# Redesigning a minibinder against Cas2

A binder at this site faced two chemical demands at once. It had to supply hydrogen-bond partners for the backbone of the target's strands, and it had to accommodate a patchwork of greasy and charged side chains. The target was the CRISPR-associated endonuclease Cas2 from Campylobacter hyointestinalis, and the binder was a 76-residue miniprotein. Every structure and binding effect described here was computed, not measured.

Target sequence: MRVMVMFDIPVKTKDQIKRVTNFRSQLIKRGYFMMQFSVYMRVVRGMTSARAHIERLKGILPPEGNIRLLSQKGSLIT

Starting binder: GYILVIVIDEENGGVTLELIPADDDDDDDERRRRFLRYVIRVIREQLEPAPETDPRLYRALRRVLSILKRMLAEAQ

In silico complex, binder last:
């Protein structure tokens, strides 16, 4: 099972650059590798591990206020 | 900005997408559409392998593209 993370966090100010740099560092520390700029991937063992990993990612985002989860309920079941 | 998390289940052929707003702005449909278009372009141009090179990843990314296109259409 693979988890890919793609993002477009702005990098106009020094604070924004620092937050993006920390986010990238946290991805690397958690076993992600950089496929290209702003695209990271990790192999995980199963869906429970993938869920836990997504929740950890949400917890490492610096809050510029509250992070709002837009639920995308389009889990593809094939 | 946005963060997109994609889970690819190669064994069952399923994919799951979660779109996470990463800043404290109000919902901005145009910014979301721009991000989704960017992701589609990156997958098609930079991440998608030749089908014979990695057929499981190719099929998974084609499914991801289908979902992203639906998400983009629903934002209208």
């Amino acid at each position: 099972m693979r988890v890919m993370v793609m993002f477009d966090i702005p990098v106009k100010t020094k604070d924004q650059i620092k937050r993006v740099t920390n986010f990238r560092s946290q991805l690397i520390k958690r076993g992600y590798f950089m496929m290209q700029f702003s695209v990271y991937m990790r192999v995980v063992r199963g869906m429970t591990s993938a869920r836990a990993h997504i929740e950890r990612l949400k917890g490492i985002l610096p809050p510029e206020g509250n992070i709002r989860l837009l639920s995308q309920k389009g889990s593809l079941i094939t | 900005g946005y963060i997109l998390v994609i889970v690819i289940d190669e064994e069952n052929g399923g994919v799951t997408l979660e779109l996470i707003p990463a800043d404290d702005d109000d919902d901005d449909d145009e910014r979301r559409r721009r991000f989704l278009r960017y992701v589609i372009r990156v997958i098609r141009e930079q991440l998608e392998p030749a089908p014979e090179t990695d057929p499981r990843l190719y099929r998974a990314l084609r499914r991801v593209l289908s979902i992203l296109k639906r998400m983009l259409a629903e934002a209208q």

At the outset, the binder's first strand ran alongside the target's, from R2 to D8, with support from a second binder strand and the first binder helix. Every replacement was made in the binder, on the running best of the moment.

## R31H

The R31H variant was predicted to bind about as well as the starting design. In the first helix, arginine had only grazed the target's D8 and P10, whereas histidine hydrogen-bonded to D8. An exposed hydrogen bond competes with water, which may be why this one earned so little. The starting design remained the running best.

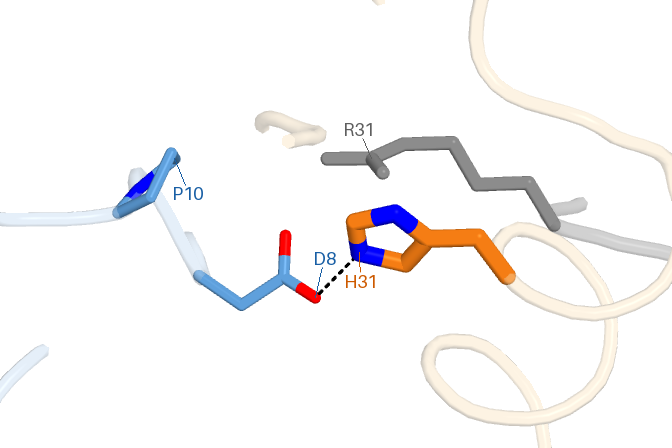
R31H beside the target's D8 and P10, with the old side chain gray, the new one orange and target residues blue. Each close-up shows one of several predicted models, with close polar atoms joined by dashes; some don't hold up in repeat predictions, and the text doesn't count them.

## E10R

After E10R, the binder showed a large loss in predicted affinity. This loop glutamate had hydrogen-bonded to the backbone of the target's M1 and formed a salt bridge with its R2. With arginine there, the complex could not be modelled reliably. Swapping an attraction for a repulsion between positive charges was the likely cause, and E10 stayed.

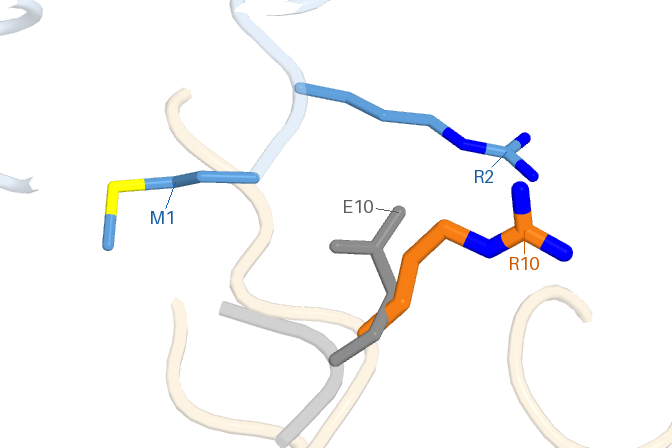
E10R, laid onto the earlier design's pose, with the target's M1 and R2.

## L4F/A22N/F35K

With L4F/A22N/F35K, predicted binding suffered. On the first strand, F4 kept its backbone pairing with the target's M6 and added side-chain contact. On the second, N22 scarcely reached the target's I9, which alanine had touched. In the first helix, K35 gave up phenylalanine's contacts with the target's F7 and D8. Polar groups in place of nonpolar ones plausibly hurt, but no single replacement could be blamed, and none was kept.

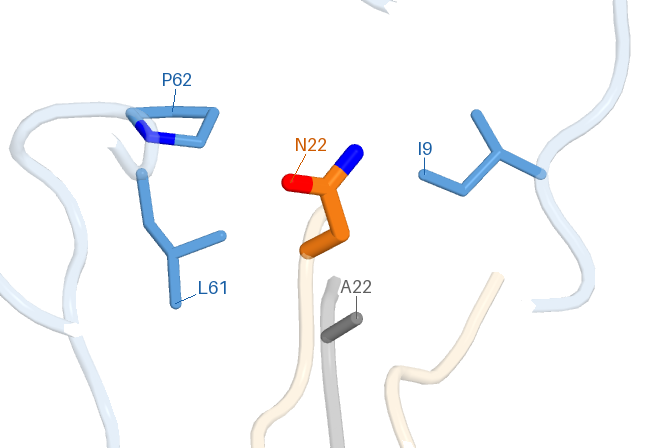
A22N with the target's I9, L61 and P62.

## A22V

Once A22V was made, binding was expected to be better. Valine met the target's I9 as alanine had, but offered more hydrocarbon and a branched shape well suited to a strand. The binder also settled differently, bringing its V7 against the target's V3 and I54, so the benefit may have extended beyond one contact. This design became the running best.

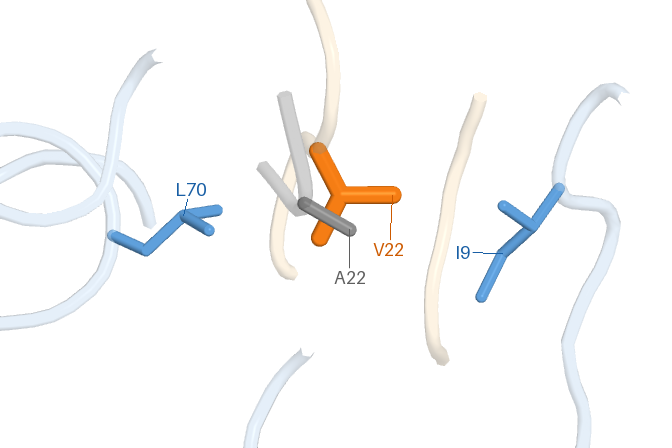
A22V with the target's I9 and L70.

## V7Y/V42H/L57D

V7Y/V42H/L57D sent predicted affinity sharply down. On the first strand, valine had nestled among the target's M1, V3, A50 and I54; tyrosine kept the last two and reached M47 as the binder moved. H42, in the first helix, loosened valine's contact with the target's Q36. D57, in the second helix, turned a packing contact with the target's R2 into a salt bridge. That new charge pair did not rescue the combination, which was dropped.

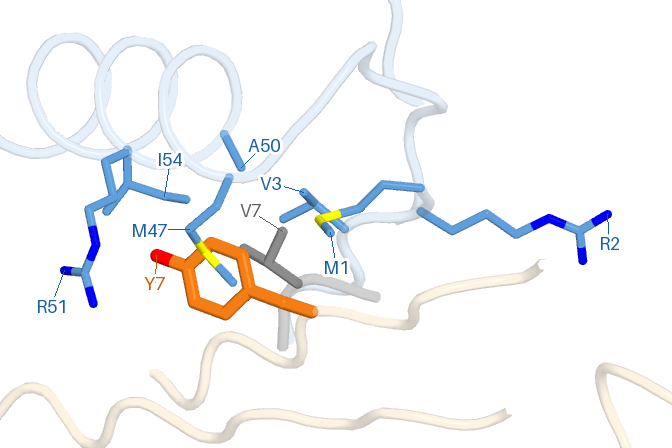
V7Y among the target's M1, R2, V3, M47, A50, R51 and I54.

## L17F

The L17F variant probably bound more weakly, according to the prediction. Neither side chain held a lasting contact with the target from this second-strand position. The binder did move, and its V7 traded the target's V3 and I54 for M47. Any cost therefore seemed indirect, and leucine was retained.

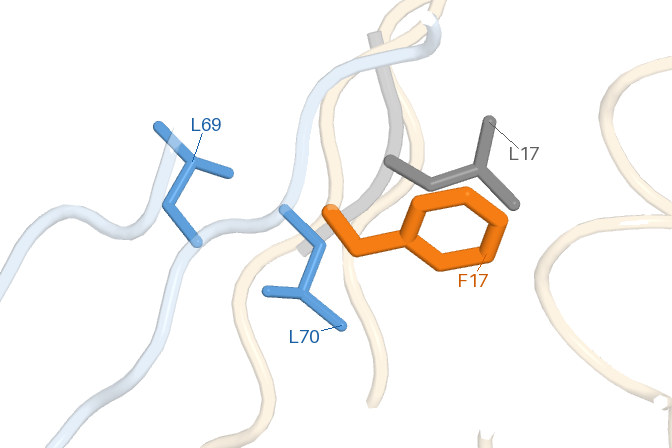
L17F near the target's L69 and L70.

## L17F/R32K/L47T

After L17F/R32K/L47T, computed affinity fell below that of the running best. This time F17 reached the target's Q72, while position 32 in the first helix stayed out of contact. Farther along that helix, threonine lost leucine's hold on the target's M4 and M35, as a shorter, more polar residue might. Because L17F had been unfavorable alone, the loss could not be pinned on T47. The set was discarded.

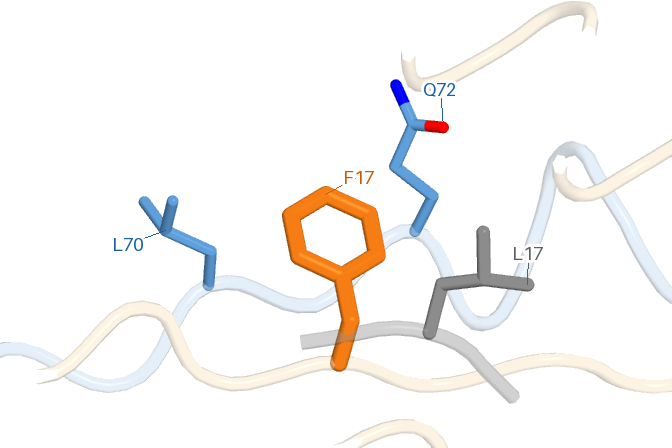
L17F with the target's L70 and Q72.

## V7T

As for V7T, modelled binding worsened. Threonine has nearly the shape of valine, with a hydroxyl in place of one methyl. Yet where valine had rested against the target's M1, V3, A50 and I54, threonine only skimmed R2, V3 and I54. Taken with the tyrosine design, this suggested a preference for a compact, wholly nonpolar side chain. V7 stayed.

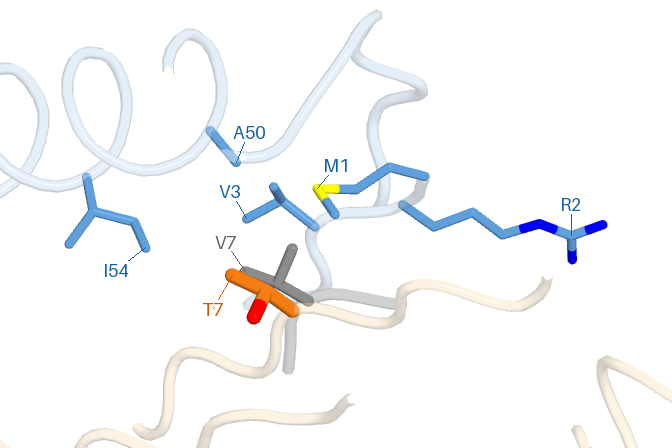
V7T among the target's M1, R2, V3, A50 and I54.

## I6M/D9S/D54S

With I6M/D9S/D54S in place, binding was expected to be poorer. On the first strand, the new methionine preserved the backbone pairing with the target's M4 and also touched the target's M6. S9 largely withdrew from the target's M1, and in a loop, S54 gave up aspartate's salt bridge to the target's R2. Less negative charge near that arginine was one possible explanation, though the replacements were not separated. None was carried forward.

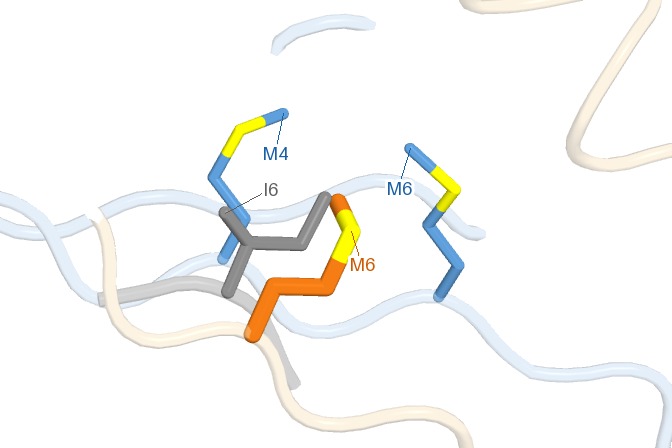
I6M with the target's M4 and M6.

## Y2F/D9M/M71I

For Y2F/D9M/M71I, the affinity prediction pointed down. F2 lay against the target's D8, I9 and P10 but lost tyrosine's backbone pairing with D8. M9 left the target's M1 and paired with the backbone of R2, while position 71 in the second helix made no lasting contact either way. The first strand appeared to have slipped in register, pulling the binder's I3 away from the target's F7, F23 and L61. The running best was unchanged.

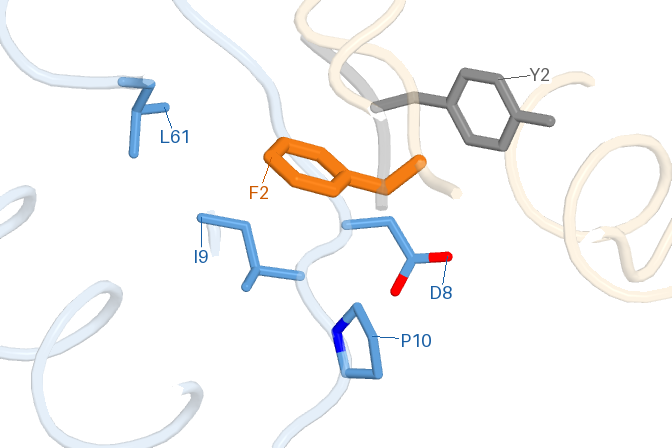
Y2F with the target's D8, I9, P10 and L61, the old binder laid onto the new pose.

## D23K

The D23K variant was predicted to bind more tightly. Aspartate, at the end of the second strand, had formed a salt bridge with the target's R19; lysine lay against the target's E64 instead. The binder repositioned, and its V15 gained backbone pairing with the target's Q72. Better seating of the second strand may have outweighed the lost salt bridge. D23K joined A22V in the running best.

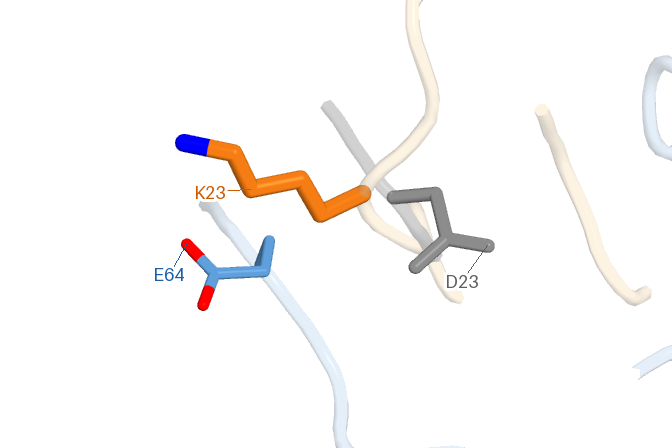
D23K with the target's E64, the old binder laid onto the new pose.

## P21E

After P21E, the binder lost predicted affinity. Proline, on the second strand, had made a backbone hydrogen bond with the target's E64 and fitted along the stretch from E64 to I67. Glutamate turned to the target's R68, making both a backbone bond and a salt bridge. These apparently did not repay the loss of the ring's close fit, and proline was kept.

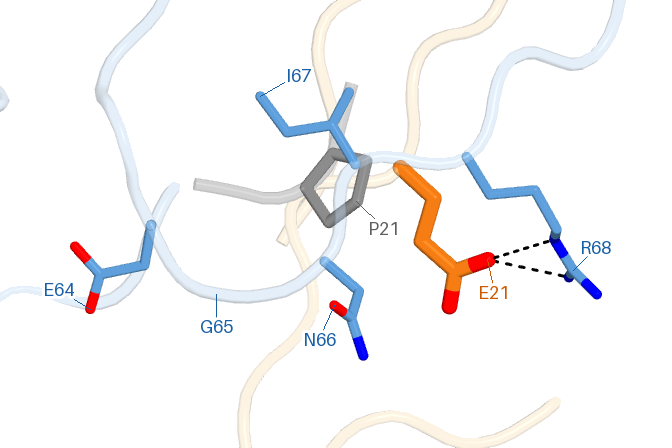
P21E with the target's E64, G65, N66, I67 and R68.

## D24P

In the case of D24P, computed binding suffered badly. The loop aspartate had touched the target's P10, whereas proline hardly met N66. Nearby, the binder's P21 lost its backbone bond to the target's E64, and the binder's I20 left the target's P63 and I67. Proline restricts the backbone and lacks an amide hydrogen, so it may have distorted the exit from the second strand. D24 stayed.

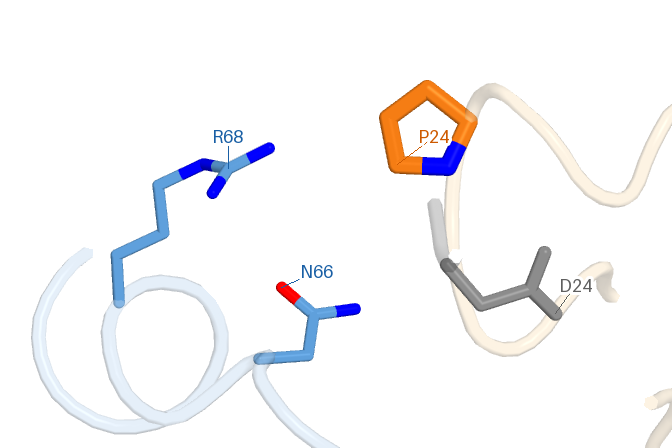
D24P with the target's N66 and R68, the old binder laid onto the new pose.

## I43V

With I43V, binding was expected to be comparable. Shortening this first-helix side chain removed its contact with the target's M6, while the binder's Y38 and V42 picked up the target's V39. Those neighbors may have compensated. The running best kept its isoleucine.

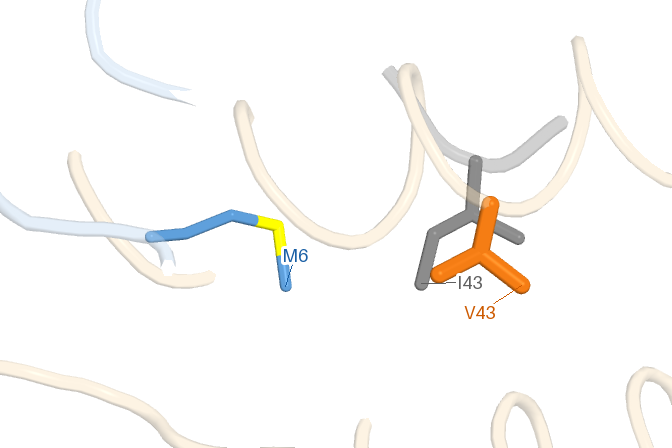
I43V with the target's M6.

## Y2F/P21E/D26G

Y2F/P21E/D26G brought predicted affinity down. F2 preserved the backbone pairing with the target's D8, and G26, in a loop, shed only a faint contact with the target's K12. E21 again abandoned the target's E64 loop for R68. Since P21E had been unfavorable alone, it was the natural suspect, although the other replacements could not be cleared. The design was set aside.

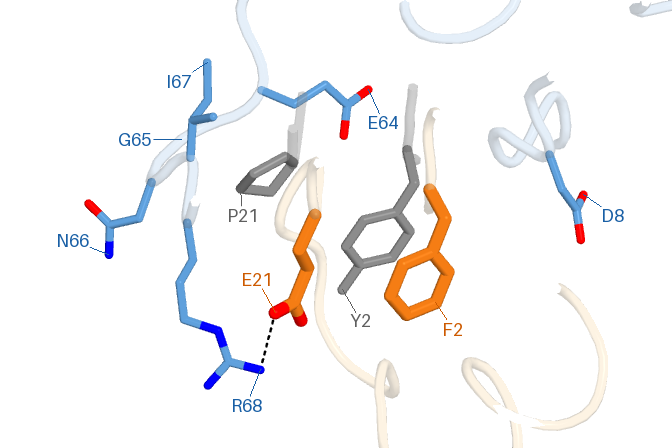
P21E and Y2F with the target's D8, E64, G65, N66, I67 and R68.

## Y2W/P21Y/I67V

The Y2W/P21Y/I67V variant was modelled as binding far more weakly. W2 kept the backbone pairing with the target's D8. Y21 held on to the target's E64 but lost proline's contacts with G65, N66 and I67. In the binder's second helix, valine no longer reached the target's L70 and S71 as isoleucine had. Thinner packing at both places could have contributed, and nothing was carried forward.

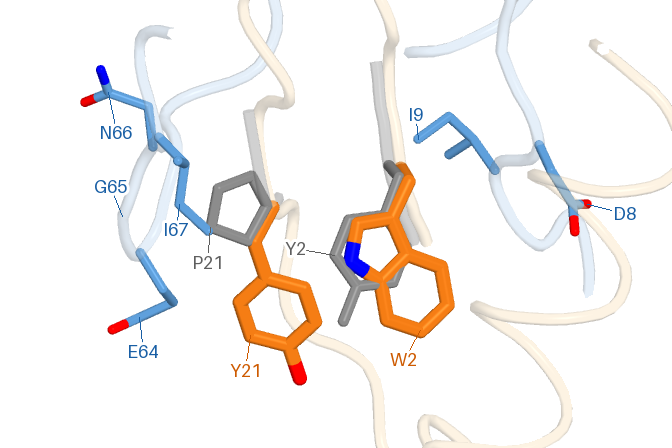
P21Y and Y2W with the target's D8, I9, E64, G65, N66 and I67.

## K23M/D28R/Y38K

After K23M/D28R/Y38K, the binder gained predicted affinity. Where lysine had touched the target's E64, methionine lay among I9, Q16, R19 and V20, a surface suited to a flexible, uncharged chain. In the first helix, R28 hydrogen-bonded to the backbone of the target's E64, where aspartate had made no lasting contact. K38 lost tyrosine's hydrogen bond to the target's Q36 and only brushed F7, F37 and S38. M23 and R28 both offered plausible reasons for the gain, but neither was isolated. All three replacements entered the running best.

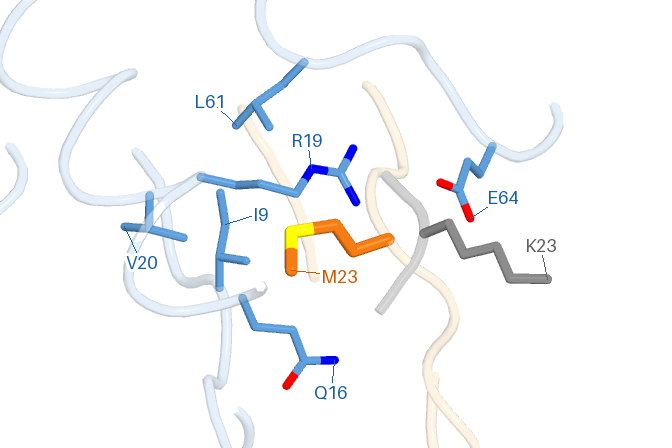
K23M with the target's I9, Q16, R19, V20, L61 and E64.

## V15T

As for V15T, predicted binding weakened. Threonine made the same second-strand backbone pairing with the target's Q72 as valine had, so the contacts did not explain the loss. Valine was retained.

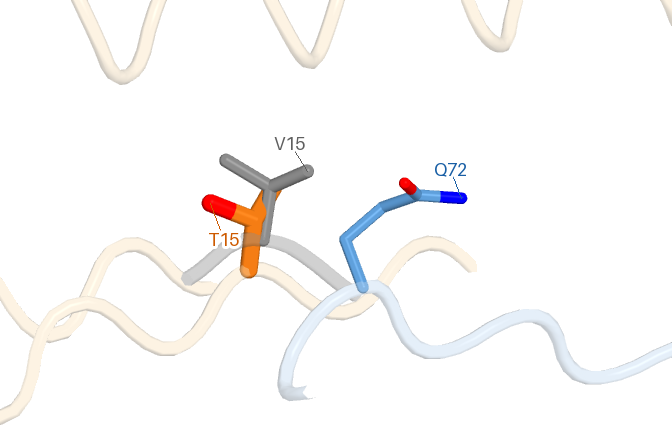
V15T with the target's Q72.

## The overall best design

The best design carried A22V/D23M/D28R/Y38K relative to the start, with position 23 having passed through lysine. It was predicted to bind far better than the starting design, and its interface was modelled with confidence.

Final binder: GYILVIVIDEENGGVTLELIPVMDDDDRDERRRRFLRKVIRVIREQLEPAPETDPRLYRALRRVLSILKRMLAEAQ

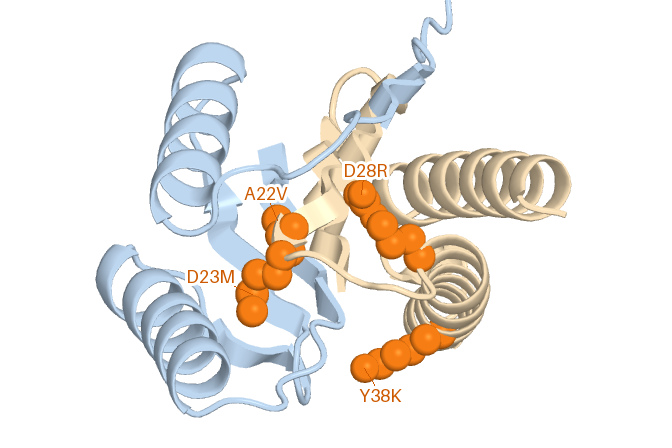
The whole final complex, with the target pale blue, the binder pale orange and side chains that differ from the start as orange spheres.

## What this target wanted from a binder

The predictions favored a binder that paired with two stretches of target backbone. Binder residues Y2, L4, I6 and I8 bonded to the target's D8, M6, M4 and R2, while binder residues V15, L17, L19 and P21 bonded to its Q72, L70, R68 and E64.

Around that framework, they favored compact nonpolar side chains: valine at 7 near the target's M1 and A50, valine at 22 against its I9, and proline at 21 along its E64 loop. Valine at 15 and leucine at 17 were also preferred, for less obvious reasons. The binder's I3, F35 and I67 supplied further hydrophobic contact, though none was replaced alone.

An acid at position 10, facing the target's R2, was strongly favored over arginine. At 23, lysine outdid aspartate, and methionine did better still in the company of R28 and K38. Positions 31 and 43 tolerated the replacements tried.

The predictions argued against positive charge at 10, proline at 24, a polar side chain at 7 and loss of the proline at 21. They also warned against judging a design by its salt bridges, since predicted affinity fell in designs that added one and rose in a design that gave one up.